Designing a minibinder against an archaeal Roadblock/LAMTOR2 domain protein

The target was a Roadblock/LAMTOR2 domain-containing protein from Archaea, or possibly a single domain of it. The site lay mostly on helices near the two ends of its chain, a surface mixing hydrophobic, polar and charged side chains.

Target sequence: MKPENIVKIIEANVGKLAVEAIYVIDTSFKIWASKGEIKGDILGYYRKFPLATMNVGSLVHDKKSFLIKTTERTGVIVVMKEEHHTMMAAANLKNRINALSEMYKLDKIVEILEKEGKS

Starting binder, 73 residues: SLVDEVEFEDLQEFAVLMAEYVKKRSKDKKNVQKYINKFKKAKTKEELKKALKDFAPSPGGDYELVQQNFLPN

Predicted starting complex, target first:
């Protein structure tokens, strides 16, 4: 599974018109794929959460964005265009993320990145 | 949508993976298996898109999953 495909899967499940940005990150907050402008203040906010030890499917959110742990070693940050869409989008994606991970075998991204020597 | 943004070979793989997931949880596994076979036999995005459109409302299918992930709005 390529990181760019994870961006597309997440976007399809949140709604293309509702999303301002998506960042696929590892537990060190390195960005493996993204859509939209990279916002350092948003990345900085989510660094305080223990992504490495969070359970897959765990959700934390702010007013206009949220972070979900997608696999053992990855998470996704979604930035919404409108604040009032954030909680519903986050809840809907949280309810689906374990199924999406199992369905599309999202854990395979770790194998690809380890093969390429990227970290 | 995945149909618009993903190359045929990857899209075909995703359709089969989705349908295998649905089959495990479906009350009509035979119908879902019929569509898994159709997805595997598709040779073009258009054939695959047609099969996905037919699968979504079919017995044992998952309309919301297919519409949300695969098909354009």
């Amino acid at each position: 599974m390529k990181p760019e495909n994870i961006v597309k899967i997440i976007e399809a499940n949140v709604g293309k018109l509702a999303v301002e940005a998506i960042y696929v990150i590892d537990t060190s907050f390195k960005i493996w794929a993204s859509k939209g402008e990279i916002k350092g203040d948003i990345l900085g906010y989510y660094r305080k959460f223990p992504l490495a030890t969070m359970n897959v499917g765990s959700l934390v959110h702010d007013k206009k964005s949220f972070l979900i742990k997608t696999t053992e070693r990855t998470g996704v940050i979604v930035v919404m265009k409108e604040e009032h869409h954030t909680m519903m989008a986050a809840a809907n994606l949280k309810n689906r993320i374990n199924a999406l991970s199992e369905m599309y075998k999202l854990d395979k991204i770790v194998e690809i990145l380890e093969k390429e020597g990227k970290s | 949508s995945l149909v618009d943004e993903v190359e045929f070979e990857d899209l075909q793989e995703f359709a089969v993976l989705m349908a295998e997931y649905v089959k495990k949880r479906s009350k009509d596994k035979k119908n879902v298996q019929k569509y898994i076979n159709k997805f595997k036999k598709a040779k073009t995005k258009e054939e695959l898109k047609k099969a996905l459109k037919d699968f979504a409302p079919s017995p044992g299918g998952d309309y919301e999953l297919v519409q949300q992930n695969f098909l354009p709005n």

The binder met this site with its first and fourth helices and its opening loop. All structures and outcomes here were computed, and none was confirmed by experiment. Each mutant carried replacements in the binder and was compared with the incumbent, the best design up to that point.

The first mutant had valine in place of Phe14, lysine in place of Leu65 and glutamate in place of Gln68. Phe14 had rested against the target's Met1, Asn5 and Tyr104, Leu65 against its Met103, and Gln68 had grazed its Ala12, Asn13 and Arg96. Predicted binding was greatly reduced, and the binder could not be placed reliably. Shrinking one hydrophobic contact and charging another may both have hurt, but their effects could not be separated.

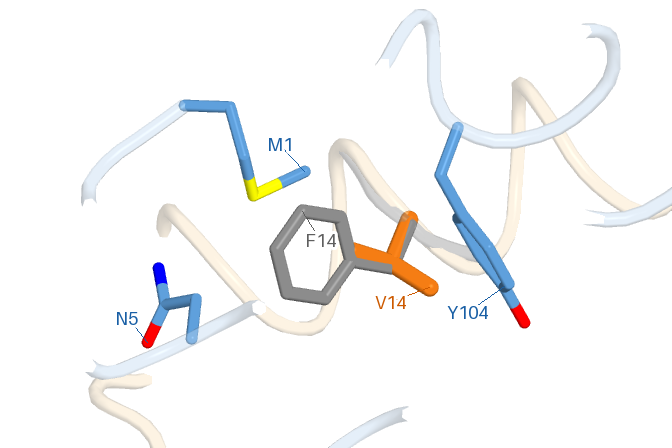
Valine in place of Phe14, laid onto the earlier pose, with the old side chain gray, the new one orange and the target's Met1, Asn5 and Tyr104 blue. Here and below, any dashes link polar atoms that lie close in one sampled model; a bond that most other predictions lack is treated as absent in the text.

Next came glycine in place of Glu64, which had no consistent partner, and aspartate in place of the lightly engaged Gln68. Predicted binding was essentially unchanged. Asp68 formed a salt bridge with the target's Arg96, which the binder's Leu65 now touched too, but the two replacements together brought no net gain.

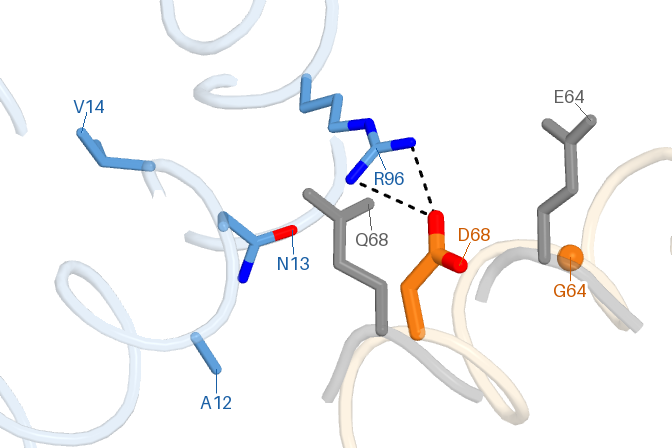
Aspartate in place of Gln68 and glycine in place of Glu64, near the target's Ala12, Asn13 and Arg96.

Methionine in place of Phe14 changed only the side chain lying against the target's Met1, Asn5 and Tyr104. This mutant was predicted to bind more tightly and became the incumbent. Met14 kept those neighbors and reached the target's Ile9, while the binder's Glu13 gained a hydrogen bond to the backbone of Met1. A flexible hydrophobic chain probably fitted this patch better than a rigid ring.

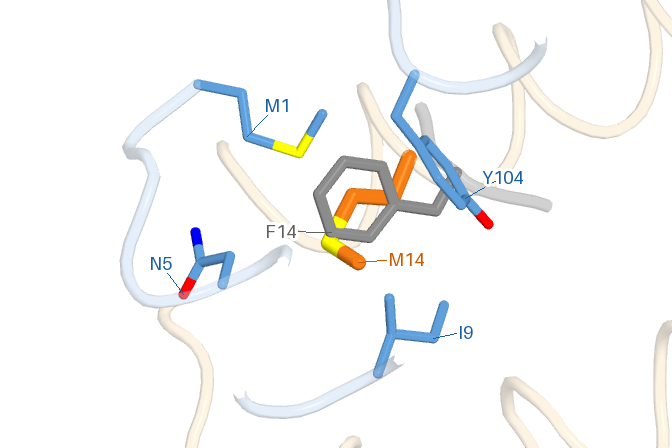
Methionine in place of Phe14, with the target's Met1, Asn5, Ile9 and Tyr104.

The next mutant had glutamine in place of Asp10, which hydrogen-bonded to the target's Asn5, and glycine in place of Gln68, at the fringe of its Ala12, Asn13 and Arg96. Computed binding went down sharply, leaving no trustworthy pose. Losing the short acid could have been responsible, as could loosening the fourth helix with glycine.

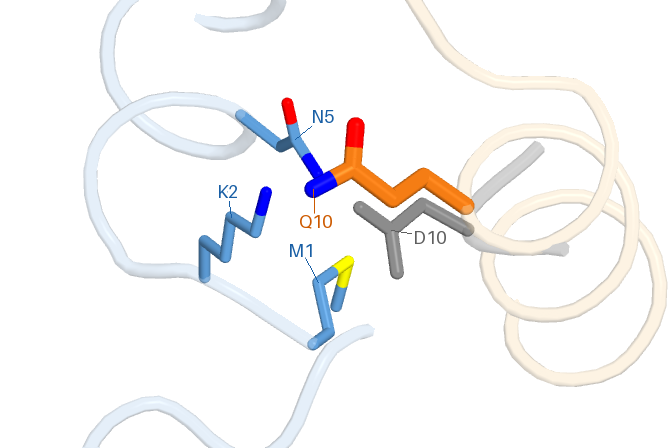
Glutamine in place of Asp10, laid onto the earlier pose, with the target's Met1, Lys2 and Asn5.

Methionine in place of Leu2, which lay against the target's Lys8 and Ile9, came with tyrosine in place of Leu71, which made no lasting contact. The modelled interaction got stronger, and both were carried forward. Met2 extended to the target's Asn5, which the binder's Met14 no longer touched. Tyr71 stayed unengaged, though the adjacent Pro72 settled against the target's Ala12, so either replacement might have helped.

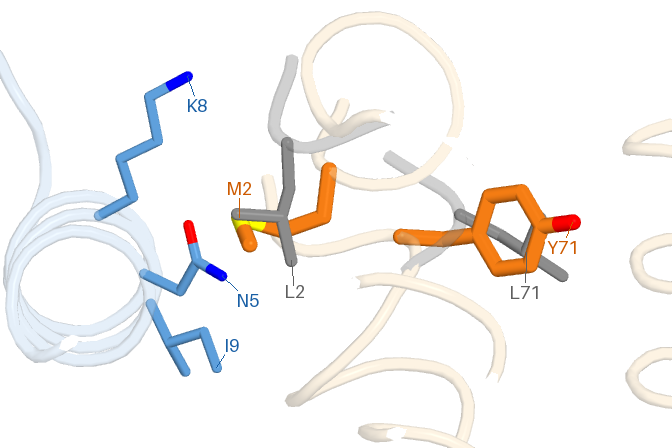
Methionine in place of Leu2 and tyrosine in place of Leu71, with the target's Asn5, Lys8 and Ile9.

Isoleucine in place of Leu17, leucine in place of Met18 and histidine in place of Asn73 were tried together. Leu17 had touched the target's Tyr104 and Lys105, Met18 its Met103, and Asn73, only faintly, its Ala12. The mutant ranked far lower and had no dependable docking. The two helix replacements preserved hydrophobicity, so shape may matter there, although the histidine could not be excluded.

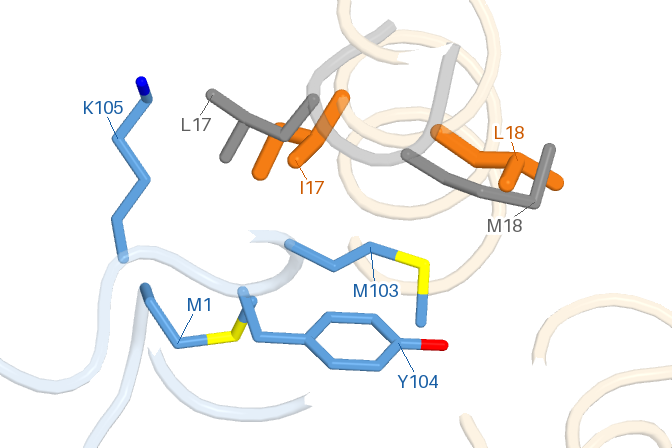
Isoleucine in place of Leu17 and leucine in place of Met18, with the target's Met1, Met103, Tyr104 and Lys105.

Glutamate in place of Met18 then altered just the residue resting on the target's Met103. It was predicted to bind more weakly. Glu18 still touched Met103 and added a hydrogen bond to the target's Tyr104, but the binder's Glu13 and Gln68 lost theirs. The new bond probably did not repay the cost of stripping water from a carboxylate beside hydrophobic side chains.

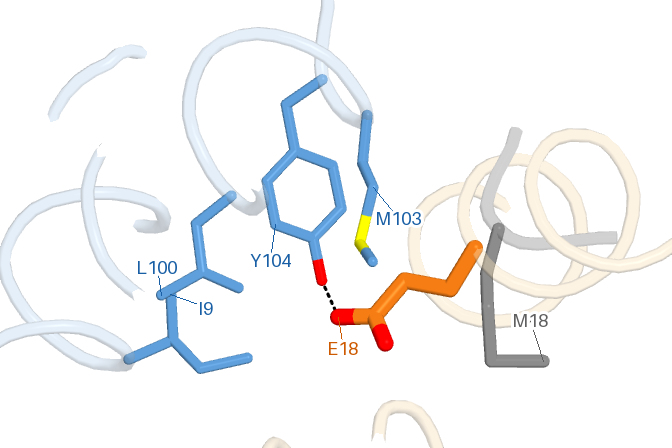
Glutamate in place of Met18, with the target's Ile9, Leu100, Met103 and Tyr104.

Tryptophan in place of Asp10 was paired with alanine in place of Asn69. In the incumbent, Asp10 made a salt bridge with the target's Lys2, and Asn69 hydrogen-bonded to its Tyr104. Predicted binding fell steeply, and no convincing complex emerged. Neither new side chain could reproduce the old polar interaction, so either loss might have counted.

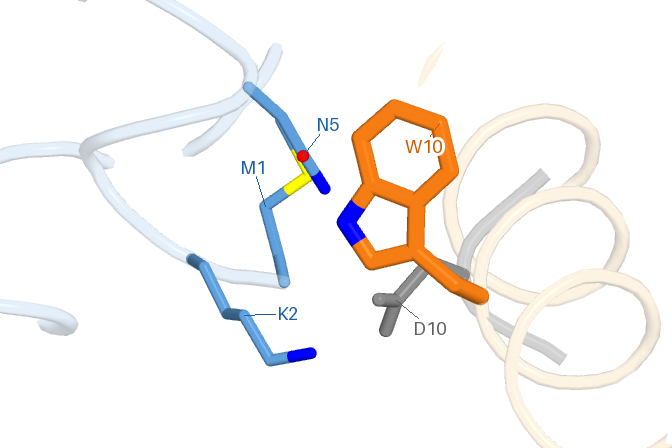
Tryptophan in place of Asp10, laid onto the earlier pose, with the target's Met1, Lys2 and Asn5.

Another mutant had tyrosine in place of Leu17, beside the target's Tyr104 and Lys105, and asparagine in place of Gln68, which by now leaned on its Arg96 and shared a backbone hydrogen bond with its Asn13. The modelled interaction got much weaker. Tyr17 kept the same neighbors, but Asn68 only brushed the target, and the binder's Arg25 lost its salt bridge to the target's Glu102. A bulky ring, a shortened amide or both may have unsettled the fit.

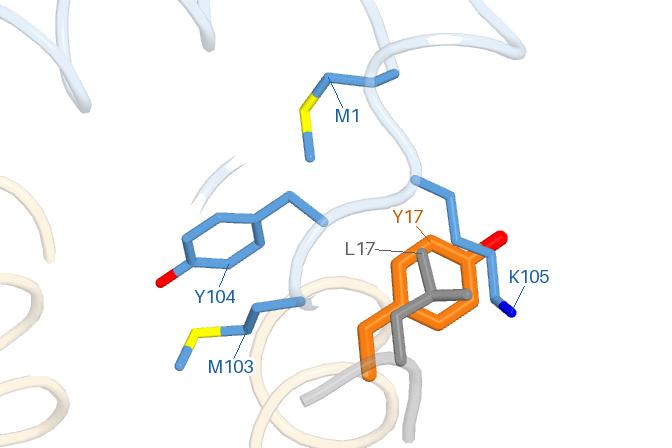
Tyrosine in place of Leu17, with the target's Met1, Met103, Tyr104 and Lys105.

Leucine in place of Val3 changed a loop residue with no regular contact. Computed binding stayed about level. Leu3 was equally detached, presumably leaving its extra carbon nothing to bury against.

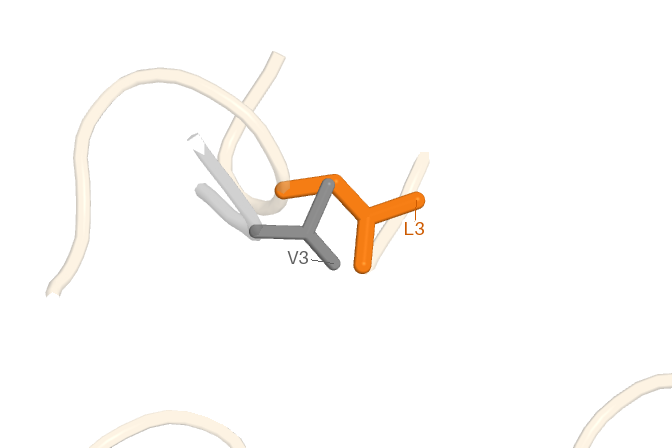
Leucine in place of Val3, with no target residue close enough to be drawn.

Methionine in place of Leu17 returned to the contact with the target's Tyr104 and Lys105. The mutant ranked about the same, so leucine stayed. Met17 retained both partners, suggesting that a flexible aliphatic chain of similar volume could serve equally well.

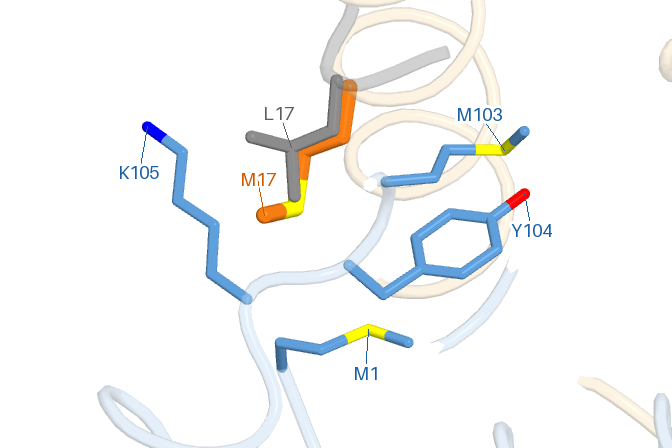
Methionine in place of Leu17, with the target's Met1, Met103, Tyr104 and Lys105.

Tyrosine in place of Glu13 was combined with lysine in place of Asn69. Glu13 had hydrogen-bonded to the backbone of the target's Met1, and Asn69 to its Tyr104. Predicted binding was reduced. The pose shifted, with Tyr13 scarcely reaching Met1, Lys69 finding no stable partner and the binder's Gln68 coming away from the target's Asn13 and Arg96. Removing polar anchors from both helices probably let the binder slide.

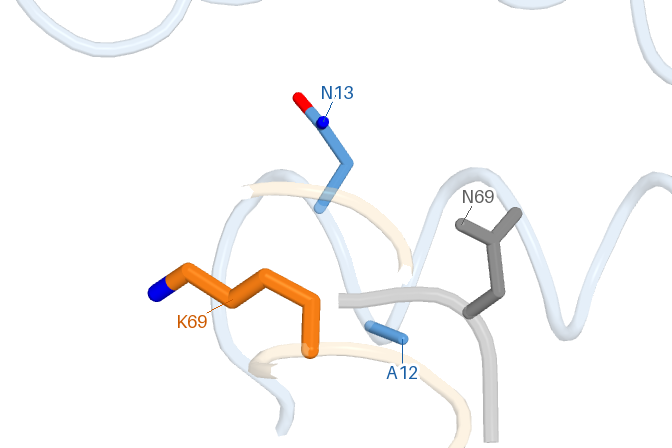
Lysine in place of Asn69, with the old binder laid onto the new pose, near the target's Ala12 and Asn13.

Glutamate in place of Met2 and valine in place of Tyr21 followed. Met2 had covered the target's Asn5, Lys8 and Ile9, and Tyr21 its Glu102 and Met103. The mutant ranked far lower, with its position on the target left uncertain. Both replacements gave up nonpolar surface, a plausible cost that could not be assigned to either alone.

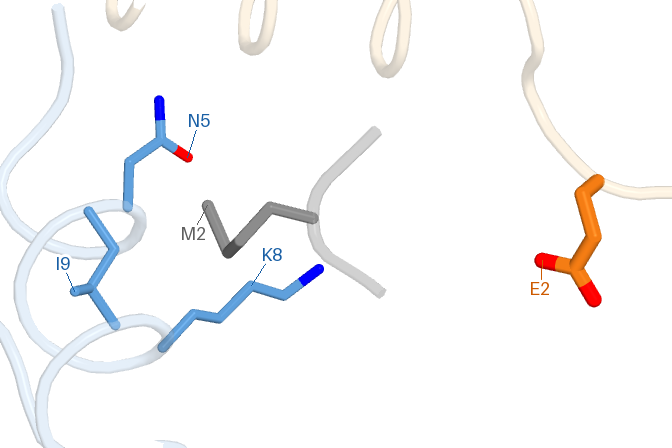
Glutamate in place of Met2, laid onto the earlier pose, with the target's Asn5, Lys8 and Ile9.

The first helix then received tyrosine in place of Asp10, tyrosine in place of Met14 and valine in place of Leu17. The old residues had engaged, respectively, the target's Lys2, its Met1, Ile9 and Tyr104, and its Tyr104 and Lys105. Computed binding dropped heavily, and no reliable arrangement was found. With a charge removed and the helix face reshaped, several causes were possible.

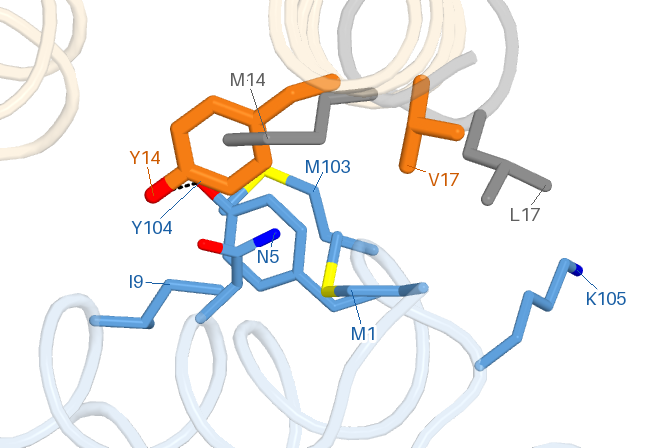
Tyrosine in place of Met14 and valine in place of Leu17, with the target's Met1, Ile9, Tyr104 and Lys105.

A further mutant had leucine in place of Glu13, valine in place of Met14 and serine in place of Pro72. Glu13 had held the target's Met1, Met14 had spanned its Met1, Ile9 and Tyr104, and Pro72 had met its Ala12. This design was predicted to bind much more weakly. Leu13 could not make the backbone hydrogen bond, Val14 fell short of Ile9, and Ser72 hardly touched Ala12. Valine may have been too small for the patch, though it was never tested alone.

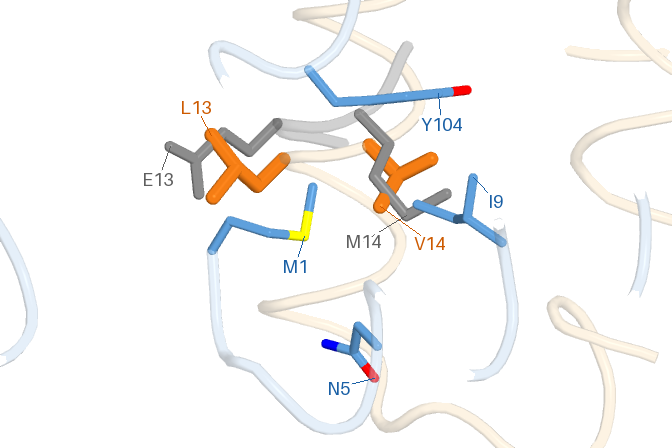
Valine in place of Met14 and leucine in place of Glu13, with the target's Met1, Asn5, Ile9 and Tyr104.

Phenylalanine in place of Asp10, the salt-bridge partner of the target's Lys2, was tried by itself. Predicted binding was greatly reduced, and the binder had no credible pose. Here one replacement sufficed. Together with the glutamine, tryptophan and tyrosine mutants, this suggested that the position needed a short acid able to pair with the target's Lys2 and Asn5.

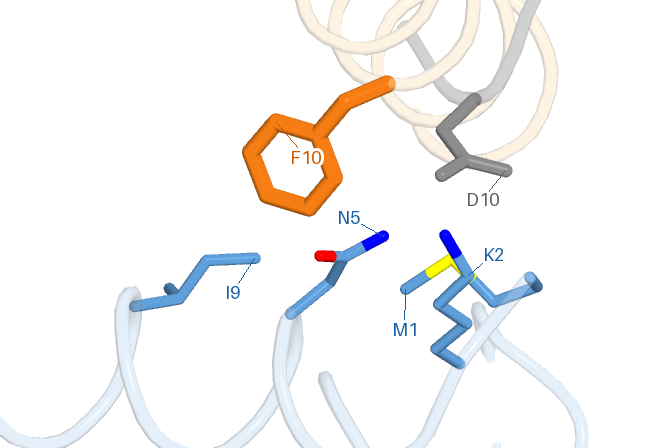
Phenylalanine in place of Asp10, laid onto the earlier pose, with the target's Met1, Lys2, Asn5 and Ile9.

Then came isoleucine in place of Met14, aspartate in place of Gln68 and threonine in place of Asn69. Met14 had touched the target's Met1, Ile9 and Tyr104, Gln68 its Asn13 and Arg96, and Asn69 its Tyr104. Computed binding went up, making this the incumbent. Ile14 kept the methionine's partners and added the target's Asn5, while Asp68 formed a salt bridge with Arg96. Thr69 lay against the target's Ile9 and hydrogen-bonded to its Asn13. All looked useful, but this mutant could not apportion the gain.

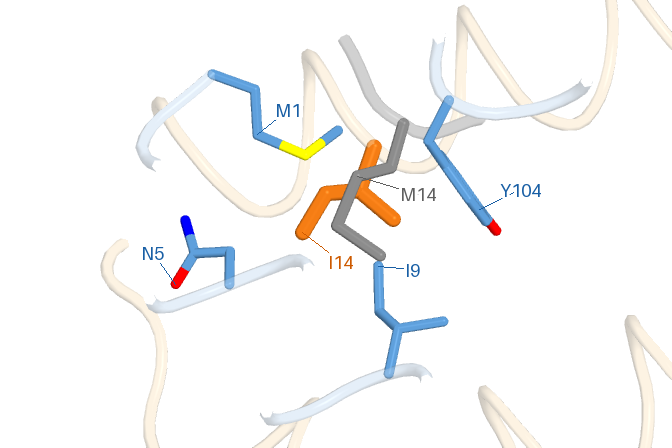
Isoleucine in place of Met14, with the target's Met1, Asn5, Ile9 and Tyr104.

Glutamate in place of Met18 was tried in this background, where the methionine touched the target's Met103 and Tyr104. The modelled interaction got far weaker. Glu18 again hydrogen-bonded to Tyr104, but the binder's Leu17 and Leu65 lost contact with the target's Lys105 and Leu100, respectively. The repeated loss supported the inference that this spot tolerated an acid poorly.

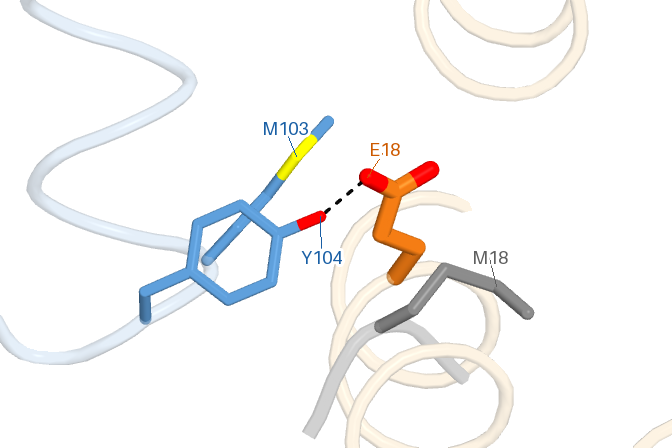
Glutamate in place of Met18, with the target's Met103 and Tyr104.

Asparagine in place of Thr69 restored the original residue where threonine had engaged the target's Ile9 and Asn13. The mutant ranked lower. Asn69 gave up both partners for a hydrogen bond to the target's Tyr104. This isolated a contribution from threonine, probably because it offered a methyl group to Ile9 and a hydroxyl to Asn13 at once.

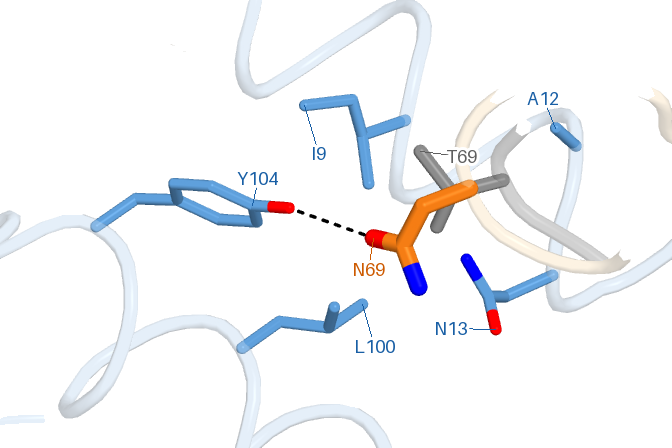
Asparagine in place of Thr69, with the target's Ile9, Asn13 and Tyr104.

The best design overall therefore differed from the start by Met2, Ile14, Asp68, Thr69 and Tyr71. It was predicted to bind far more tightly than the starting binder, with a confidently modelled interface.

Final sequence: SMVDEVEFEDLQEIAVLMAEYVKKRSKDKKNVQKYINKFKKAKTKEELKKALKDFAPSPGGDYELVQDTFYPN

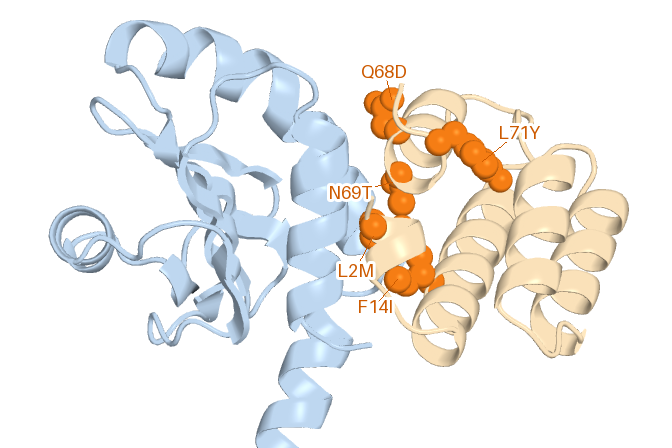
The final complex, with the target pale blue, the binder pale orange and the side chains that differ from the start as orange spheres.

For this target, the predictions favored a hydrophobic center bordered by short polar side chains. Binder position 14 did best with methionine or isoleucine, reaching the target's Met1, Ile9 and Tyr104. Position 17 accepted leucine or methionine against the target's Tyr104 and Lys105, and position 18 preferred methionine to glutamate beside its Met103. The binder's Met2, Tyr21 and Leu65 completed the nonpolar contact, although their individual worth was never isolated.

Around that center, the predictions favored aspartate at binder position 10 for the target's Lys2 and Asn5, and threonine at 69 for its Ile9 and Asn13. With less direct evidence, they supported keeping glutamate at 13 for the target's Met1 backbone. Acids at 64 and 68 paired with its Arg96, though such a bridge did not guarantee a gain. The clearest things to avoid were an aromatic ring at 10 and an acid at 18. Valine or tyrosine at 14, and a beta-branched or aromatic residue at 17, also deserved caution, having appeared only in combinations that ranked far lower.